# Fitting a helical minibinder to MerP

A protein surface that mixes exposed hydrophobic side chains with charged ones poses a double problem: a binder has to cover the greasy parts closely while leaving the charges paired or solvated. The largely helical site considered here, on the MerP protein from Bacteroidota, is such a surface. All structures and binding effects described below are calculated, and none has been measured.

Target sequence: MVFICTALFFLPANVYGQKKKNEDTIKIKTSAICGMCKTRIEKAMAFEKGVKDVSLDDKTKVLTLVYKPSKTNPETLRNAVTKIGYDADDKPADPVAYDKLPPCCKKGNEAH

Starting binder, 66 residues: SMIEDFADELLQIAKDSESEEELERIIETLIMILLKVPLTPDERKSVRRHGNLVMGKLEDVHARAQ

The starting binder engages through helices 2 and 3. From helix 2, I27, I31 and L34 cover the patch formed by target K43, A46 and F47. On helix 3, R48 lies against target F47 and hydrogen-bonds to its backbone, M55 spans target T39, R40 and K43, and E59 forms a salt bridge with target R40. Binder L58 and H62 meet target M36, with H62 also reaching C104.

Each round introduces substitutions into the incumbent, the best design so far, and is judged against it.

## Round 1

E24R, on helix 2, raises predicted affinity greatly. The glutamate only grazes target T39, and the arginine brushes G35 and M36 as well, while binder R48 loses its backbone hydrogen bond. Such light contacts hardly explain the gain, though the charge reversal may suit this lysine-rich target. The variant becomes the incumbent.

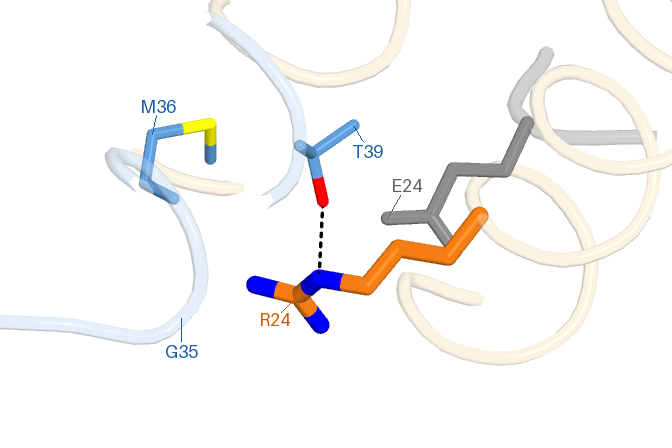
Binder E24R beside target G35, M36 and T39, with the old side chain gray, the new one orange and target residues blue. In every panel, a dashed line is a polar contact in that particular model; only those that persist from model to model count as bonds in the text.

## Round 2

R24K on helix 2, with L58Q and E59K on helix 3, ranks worse. In the incumbent, R24 skims the target, L58 rests on target M36 and T39, and E59 pairs with target R40 while touching P102. The binder now sits differently, and none of the replacements keeps a consistent contact. Lost hydrophobic cover and lost charge pairing could both contribute.

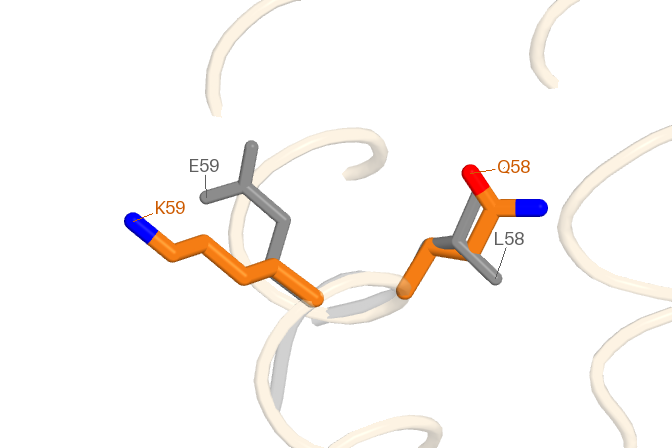
Binder E59K and L58Q, with the old binder superimposed on the new pose.

## Round 3

E59R alone also underperforms in silico. The salt bridge to target R40 and the contact with P102 disappear, and the binder shifts. An arginine cannot pair with another arginine as glutamate does, which probably accounts for the loss.

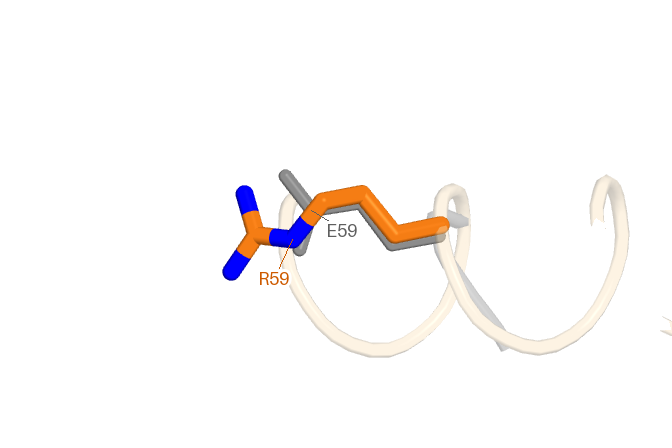
Binder E59R, with the old binder overlaid on the new pose.

## Round 4

With E59M, predicted affinity is again lower. The binder moves, and methionine finds no lasting partner. Since a neutral residue also falls short, repulsion is unlikely to be the whole story: the acid facing target R40 appears useful in itself.

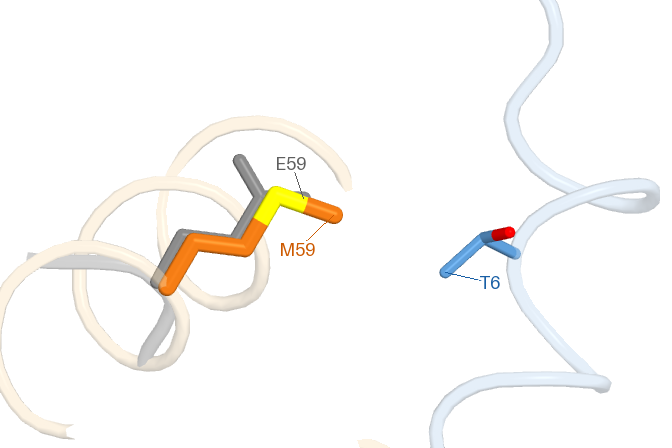
Binder E59M near target T6, with the old binder overlaid on the new pose.

## Round 5

I27L and L35I on helix 2, together with E59R, are predicted to impair binding severely. In the incumbent, I27 contacts target T39 and K43, and L35 contacts target A46, K52 and D53. The variant cannot be placed reliably, so its contacts are unknown. E59R is already unfavorable alone; the changes in side-chain branching may add to the cost.

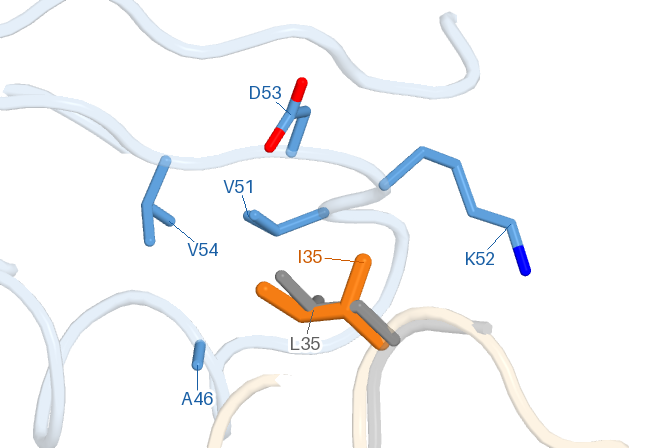
Binder L35I by target A46, V51, K52, D53 and V54, with the variant superimposed on the earlier pose.

## Round 6

D16Y, E28R and D60E, on helices 1, 2 and 3 respectively, outperform the incumbent by a wide margin in silico. Positions 16 and 60 make no persistent target contact before or after. Position 28, previously unengaged, now forms a salt bridge with target E42, although it also approaches the like-charged target K38.

Elsewhere, binder L35 gains target V51, binder K36 hydrogen-bonds to the backbone of target K52, and R48 recovers its bond to the F47 backbone, while L34 leaves target A46. Replacing an acid with a base near E42 is the most plausible cause, but no variant isolates it. All three substitutions carry forward.

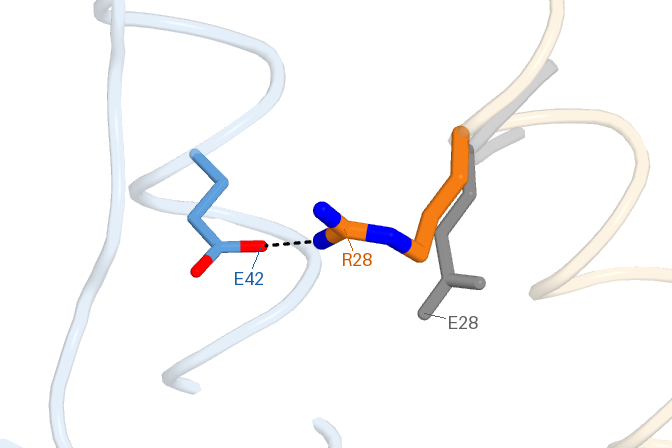
Binder E28R with target E42.

## Round 7

H50Y, on helix 3, ranks far worse. Neither side chain holds a target contact, yet binder R48 loses its backbone hydrogen bond and binder N52 leaves target F47. The effect seems indirect, and the contacts do not reveal how it arises.

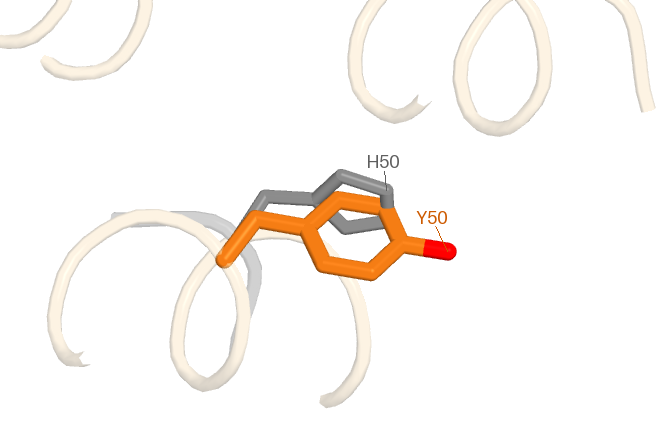
Binder H50Y in close-up.

## Round 8

G51R, also on helix 3, is predicted to destabilize the complex strongly. The glycine just grazes target K43; the arginine has no stable contact, and the binder adopts another pose. A long cationic side chain may be poorly accommodated so close to a lysine.

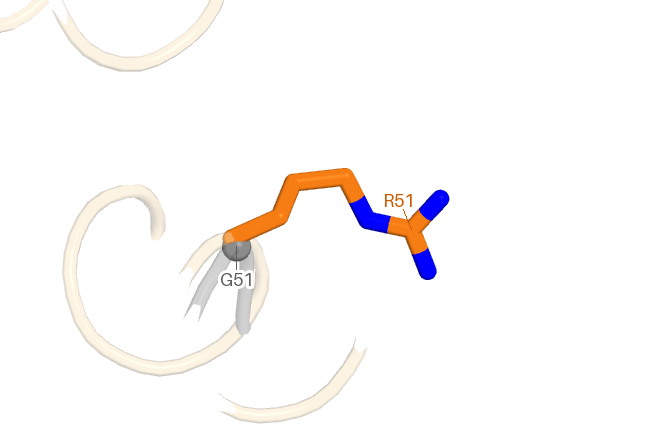
Binder G51R, with the old binder superimposed on the new pose.

## Round 9

For K36Y, on helix 2, predicted affinity drops sharply. The lysine's hydrogen bond to the backbone of target K52 goes, and tyrosine supplies nothing in return. Neighboring binder L35 loses target V51 and D53. R28 moves clear of target K38, evidently without compensating. The flexible lysine may help hold this part of helix 2 against the target's strand.

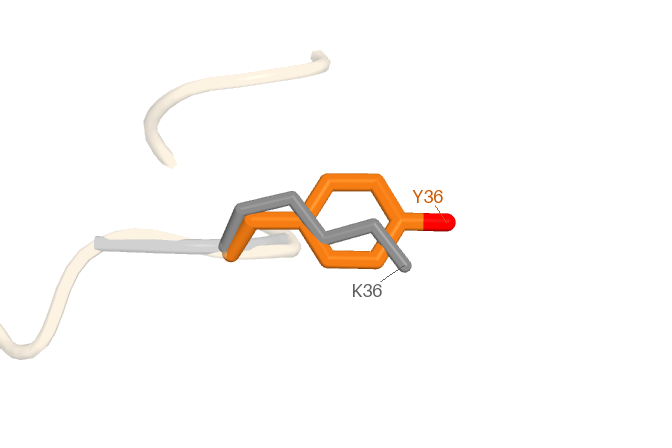
Binder K36Y in close-up.

## Round 10

G51Q underperforms badly in silico. The light contact with target K43 vanishes and the binder relocates, leaving glutamine unengaged. Glutamine is neutral, so positive charge alone cannot explain the results here; this spot may be unsuited to polar side chains.

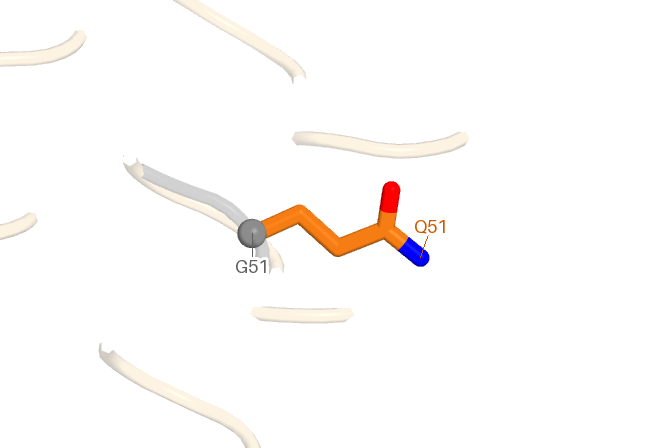
Binder G51Q, with the old binder overlaid on the new pose.

## Round 11

Combining L35F on helix 2 with R48A and N52D on helix 3 gives a much worse ranking. Binder L35 had nestled against target A46, V51, K52 and D53, while R48 and N52 both touched target F47, with N52 also hydrogen-bonding to target K43. None of this survives in the altered pose. Extra bulk at 35, truncation at 48 and new charge at 52 cannot be disentangled.

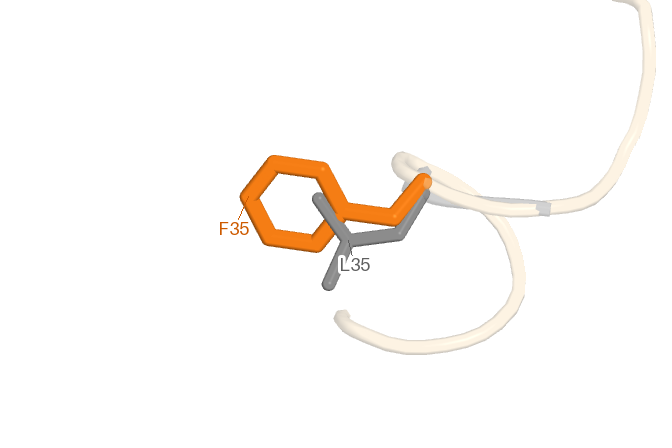
Binder L35F, with the old binder superimposed on the new pose.

## Round 12

R48W is predicted to weaken binding greatly. Arginine both lies against target F47 and donates a hydrogen bond to its backbone. Tryptophan might seem a natural partner for phenylalanine, but it keeps neither interaction and the binder repositions. Its rigid ring probably cannot reproduce arginine's reach.

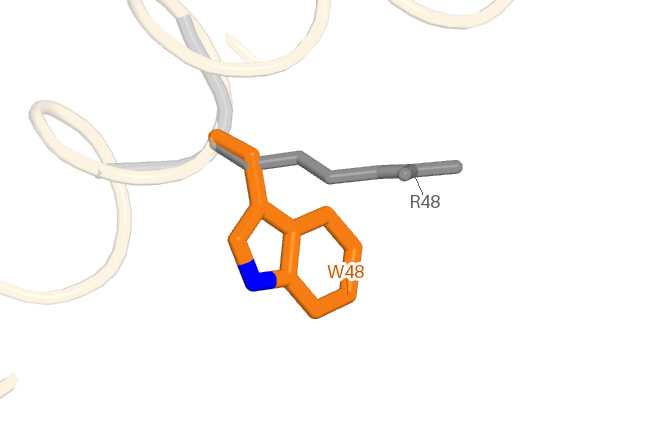
Binder R48W, with the old binder overlaid on the new pose.

## Round 13

I31F and L35K on helix 2, plus L58E on helix 3, yield far lower predicted affinity. The binder docks differently, losing the contacts of I31 with target E42, K43 and A46, of L35 with the patch around target V51, and of L58 with target M36 and T39. Putting charges or a ring in place of fitted aliphatic side chains is a likely cause, though the individual costs are unknown.

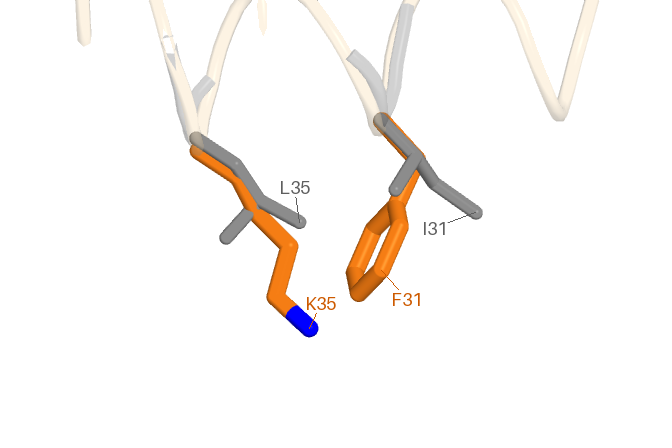
Binder L35K and I31F, with the old binder superimposed on the new pose.

## Round 14

R48V ranks well below the incumbent. Valine is short and has no side-chain donor; both interactions with target F47 are lost, and the pose changes. Taken with tryptophan, this suggests that hydrophobicity cannot stand in for arginine here.

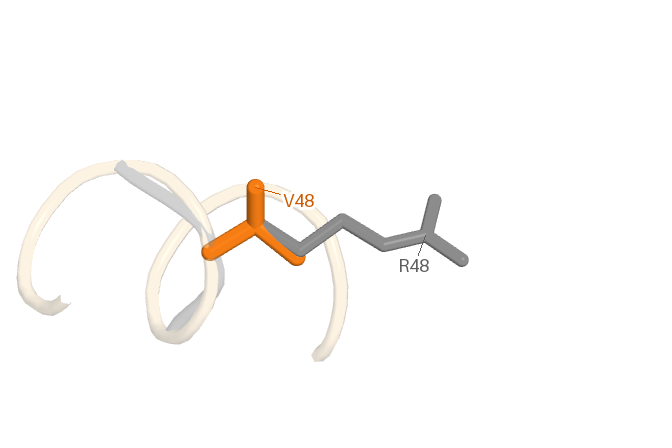
Binder R48V, with the old binder overlaid on the new pose.

## Round 15

R48A, M55Y and L58V, all on helix 3, are predicted to destabilize the complex heavily. The original residues run along the target from F47 through K43, R40 and T39 to M36. In the rearranged complex, none of their replacements stays in contact. Losing R48 might suffice, so this says little about tyrosine or valine individually.

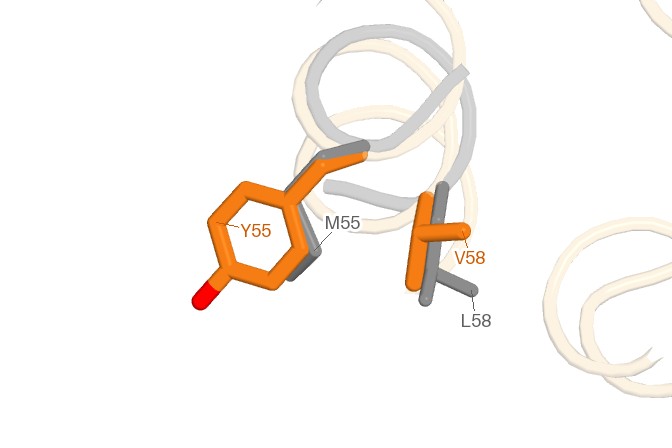
Binder M55Y and L58V, with the old binder superimposed on the new pose.

## Round 16

The combination of L35D, N52Y and M55Y falls far short in silico. No dependable pose emerges. Aspartate would put an acid near target D53 where leucine had fitted, and the tyrosines might crowd target K43, which binder N52 and M55 both contact. These remain conjectures.

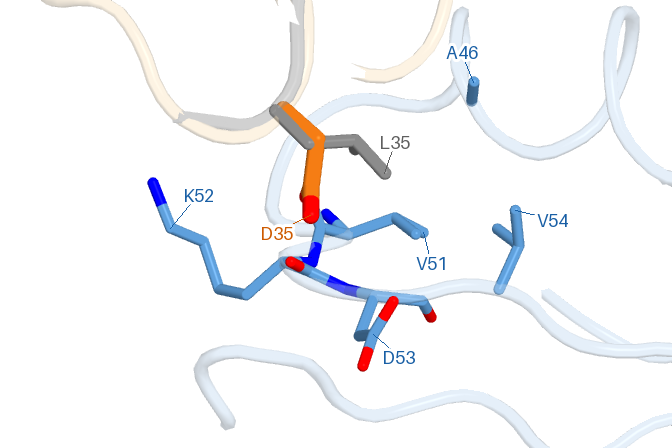
Binder L35D by target A46, V51, K52, D53 and V54, with the variant overlaid on the earlier pose.

## Round 17

G51L is predicted to improve binding. Where glycine only skimmed target K43, leucine settles against both K43 and F47. Binder L34 regains target A46, and R28 gains a hydrogen bond to the backbone of target V54 while moving away from K38. Leucine seems to fill a nonpolar gap between the lysine's aliphatic stem and the phenyl ring, one that would suit neither arginine nor glutamine. It also favors helices more than glycine does. This is the new incumbent.

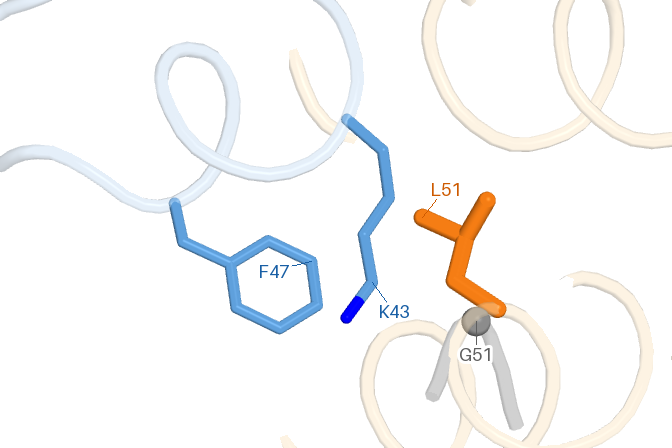
Binder G51L with target K43 and F47.

## Round 18

L51F ranks much worse. Phenylalanine still touches target K43 and F47, but binder I31 loses K43 and R48 loses its backbone hydrogen bond. The larger, flatter side chain probably displaces its neighbors, so shape appears to matter as well as hydrophobicity.

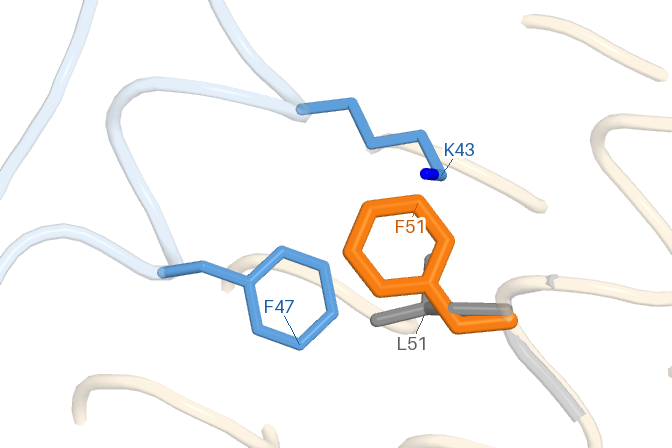
Binder L51F with target K43 and F47, the old binder superimposed on the new pose.

## Round 19

R48N lowers predicted affinity steeply. Asparagine keeps contact with target F47 but hydrogen-bonds to target K43 instead of the F47 backbone. Binder I31 and L34 come away from target A46, and L51 from F47. The shorter donor apparently cannot support the surrounding hydrophobic contacts as arginine does.

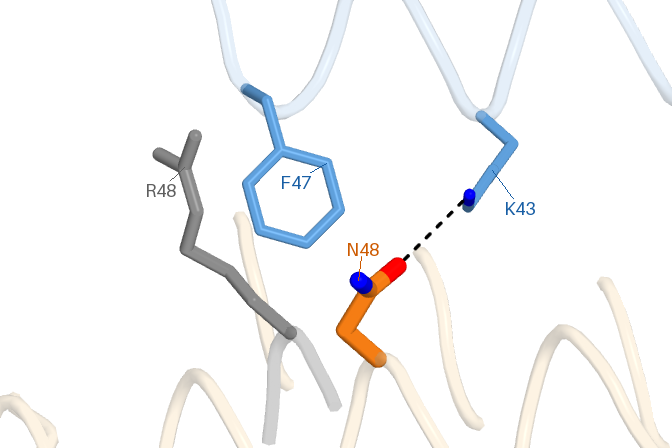
Binder R48N with target K43 and F47.

## The resulting design

The best design is that of round 17, carrying D16Y, E24R, E28R, G51L and D60E. It ranks far better than the start, and its interface is predicted with confidence.

Final binder: SMIEDFADELLQIAKYSESEEELRRIIRTLIMILLKVPLTPDERKSVRRHLNLVMGKLEEVHARAQ

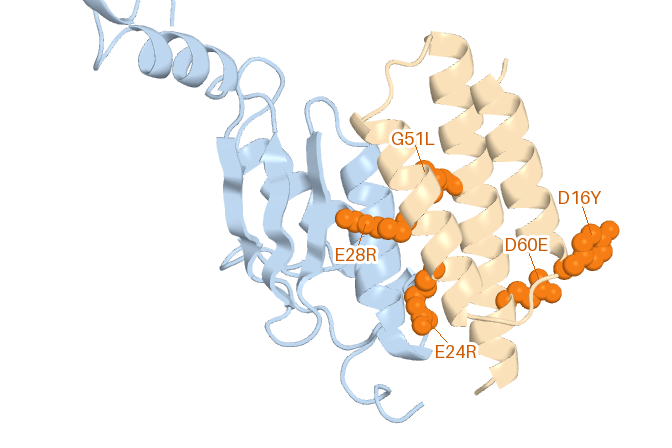
The final complex, with the target pale blue, the binder pale orange and side chains that differ from the start as orange spheres.

## What this target wants

The predictions favor a hydrophobic band along binder helices 2 and 3. I27, I31, L34 and L51 cover the target from T39 to F47, L35 extends onto target V51, K52 and D53, and M55, L58 and H62 continue toward target M36 and C104. Position 51 is the best defined: leucine beats glycine, whereas arginine, glutamine and phenylalanine do poorly. The other hydrophobic positions are changed only in combinations or not at all, so their preferences are less certain.

Around that band, the modelled complex favors arginine at 48 for target F47 and its backbone, an acid at 59 for target R40, and lysine at 36 for the backbone of target K52. With less direct evidence, it also favors arginine at 28 for target E42 and asparagine at 52 for target K43. Arginine at 24 is preferred to glutamate despite making no firm contact in the final model.

The predictions argue against replacing R48, removing the charge at 59, or putting tyrosine at 36 or 50, and they give no support to adding charges or aromatic bulk within the hydrophobic band.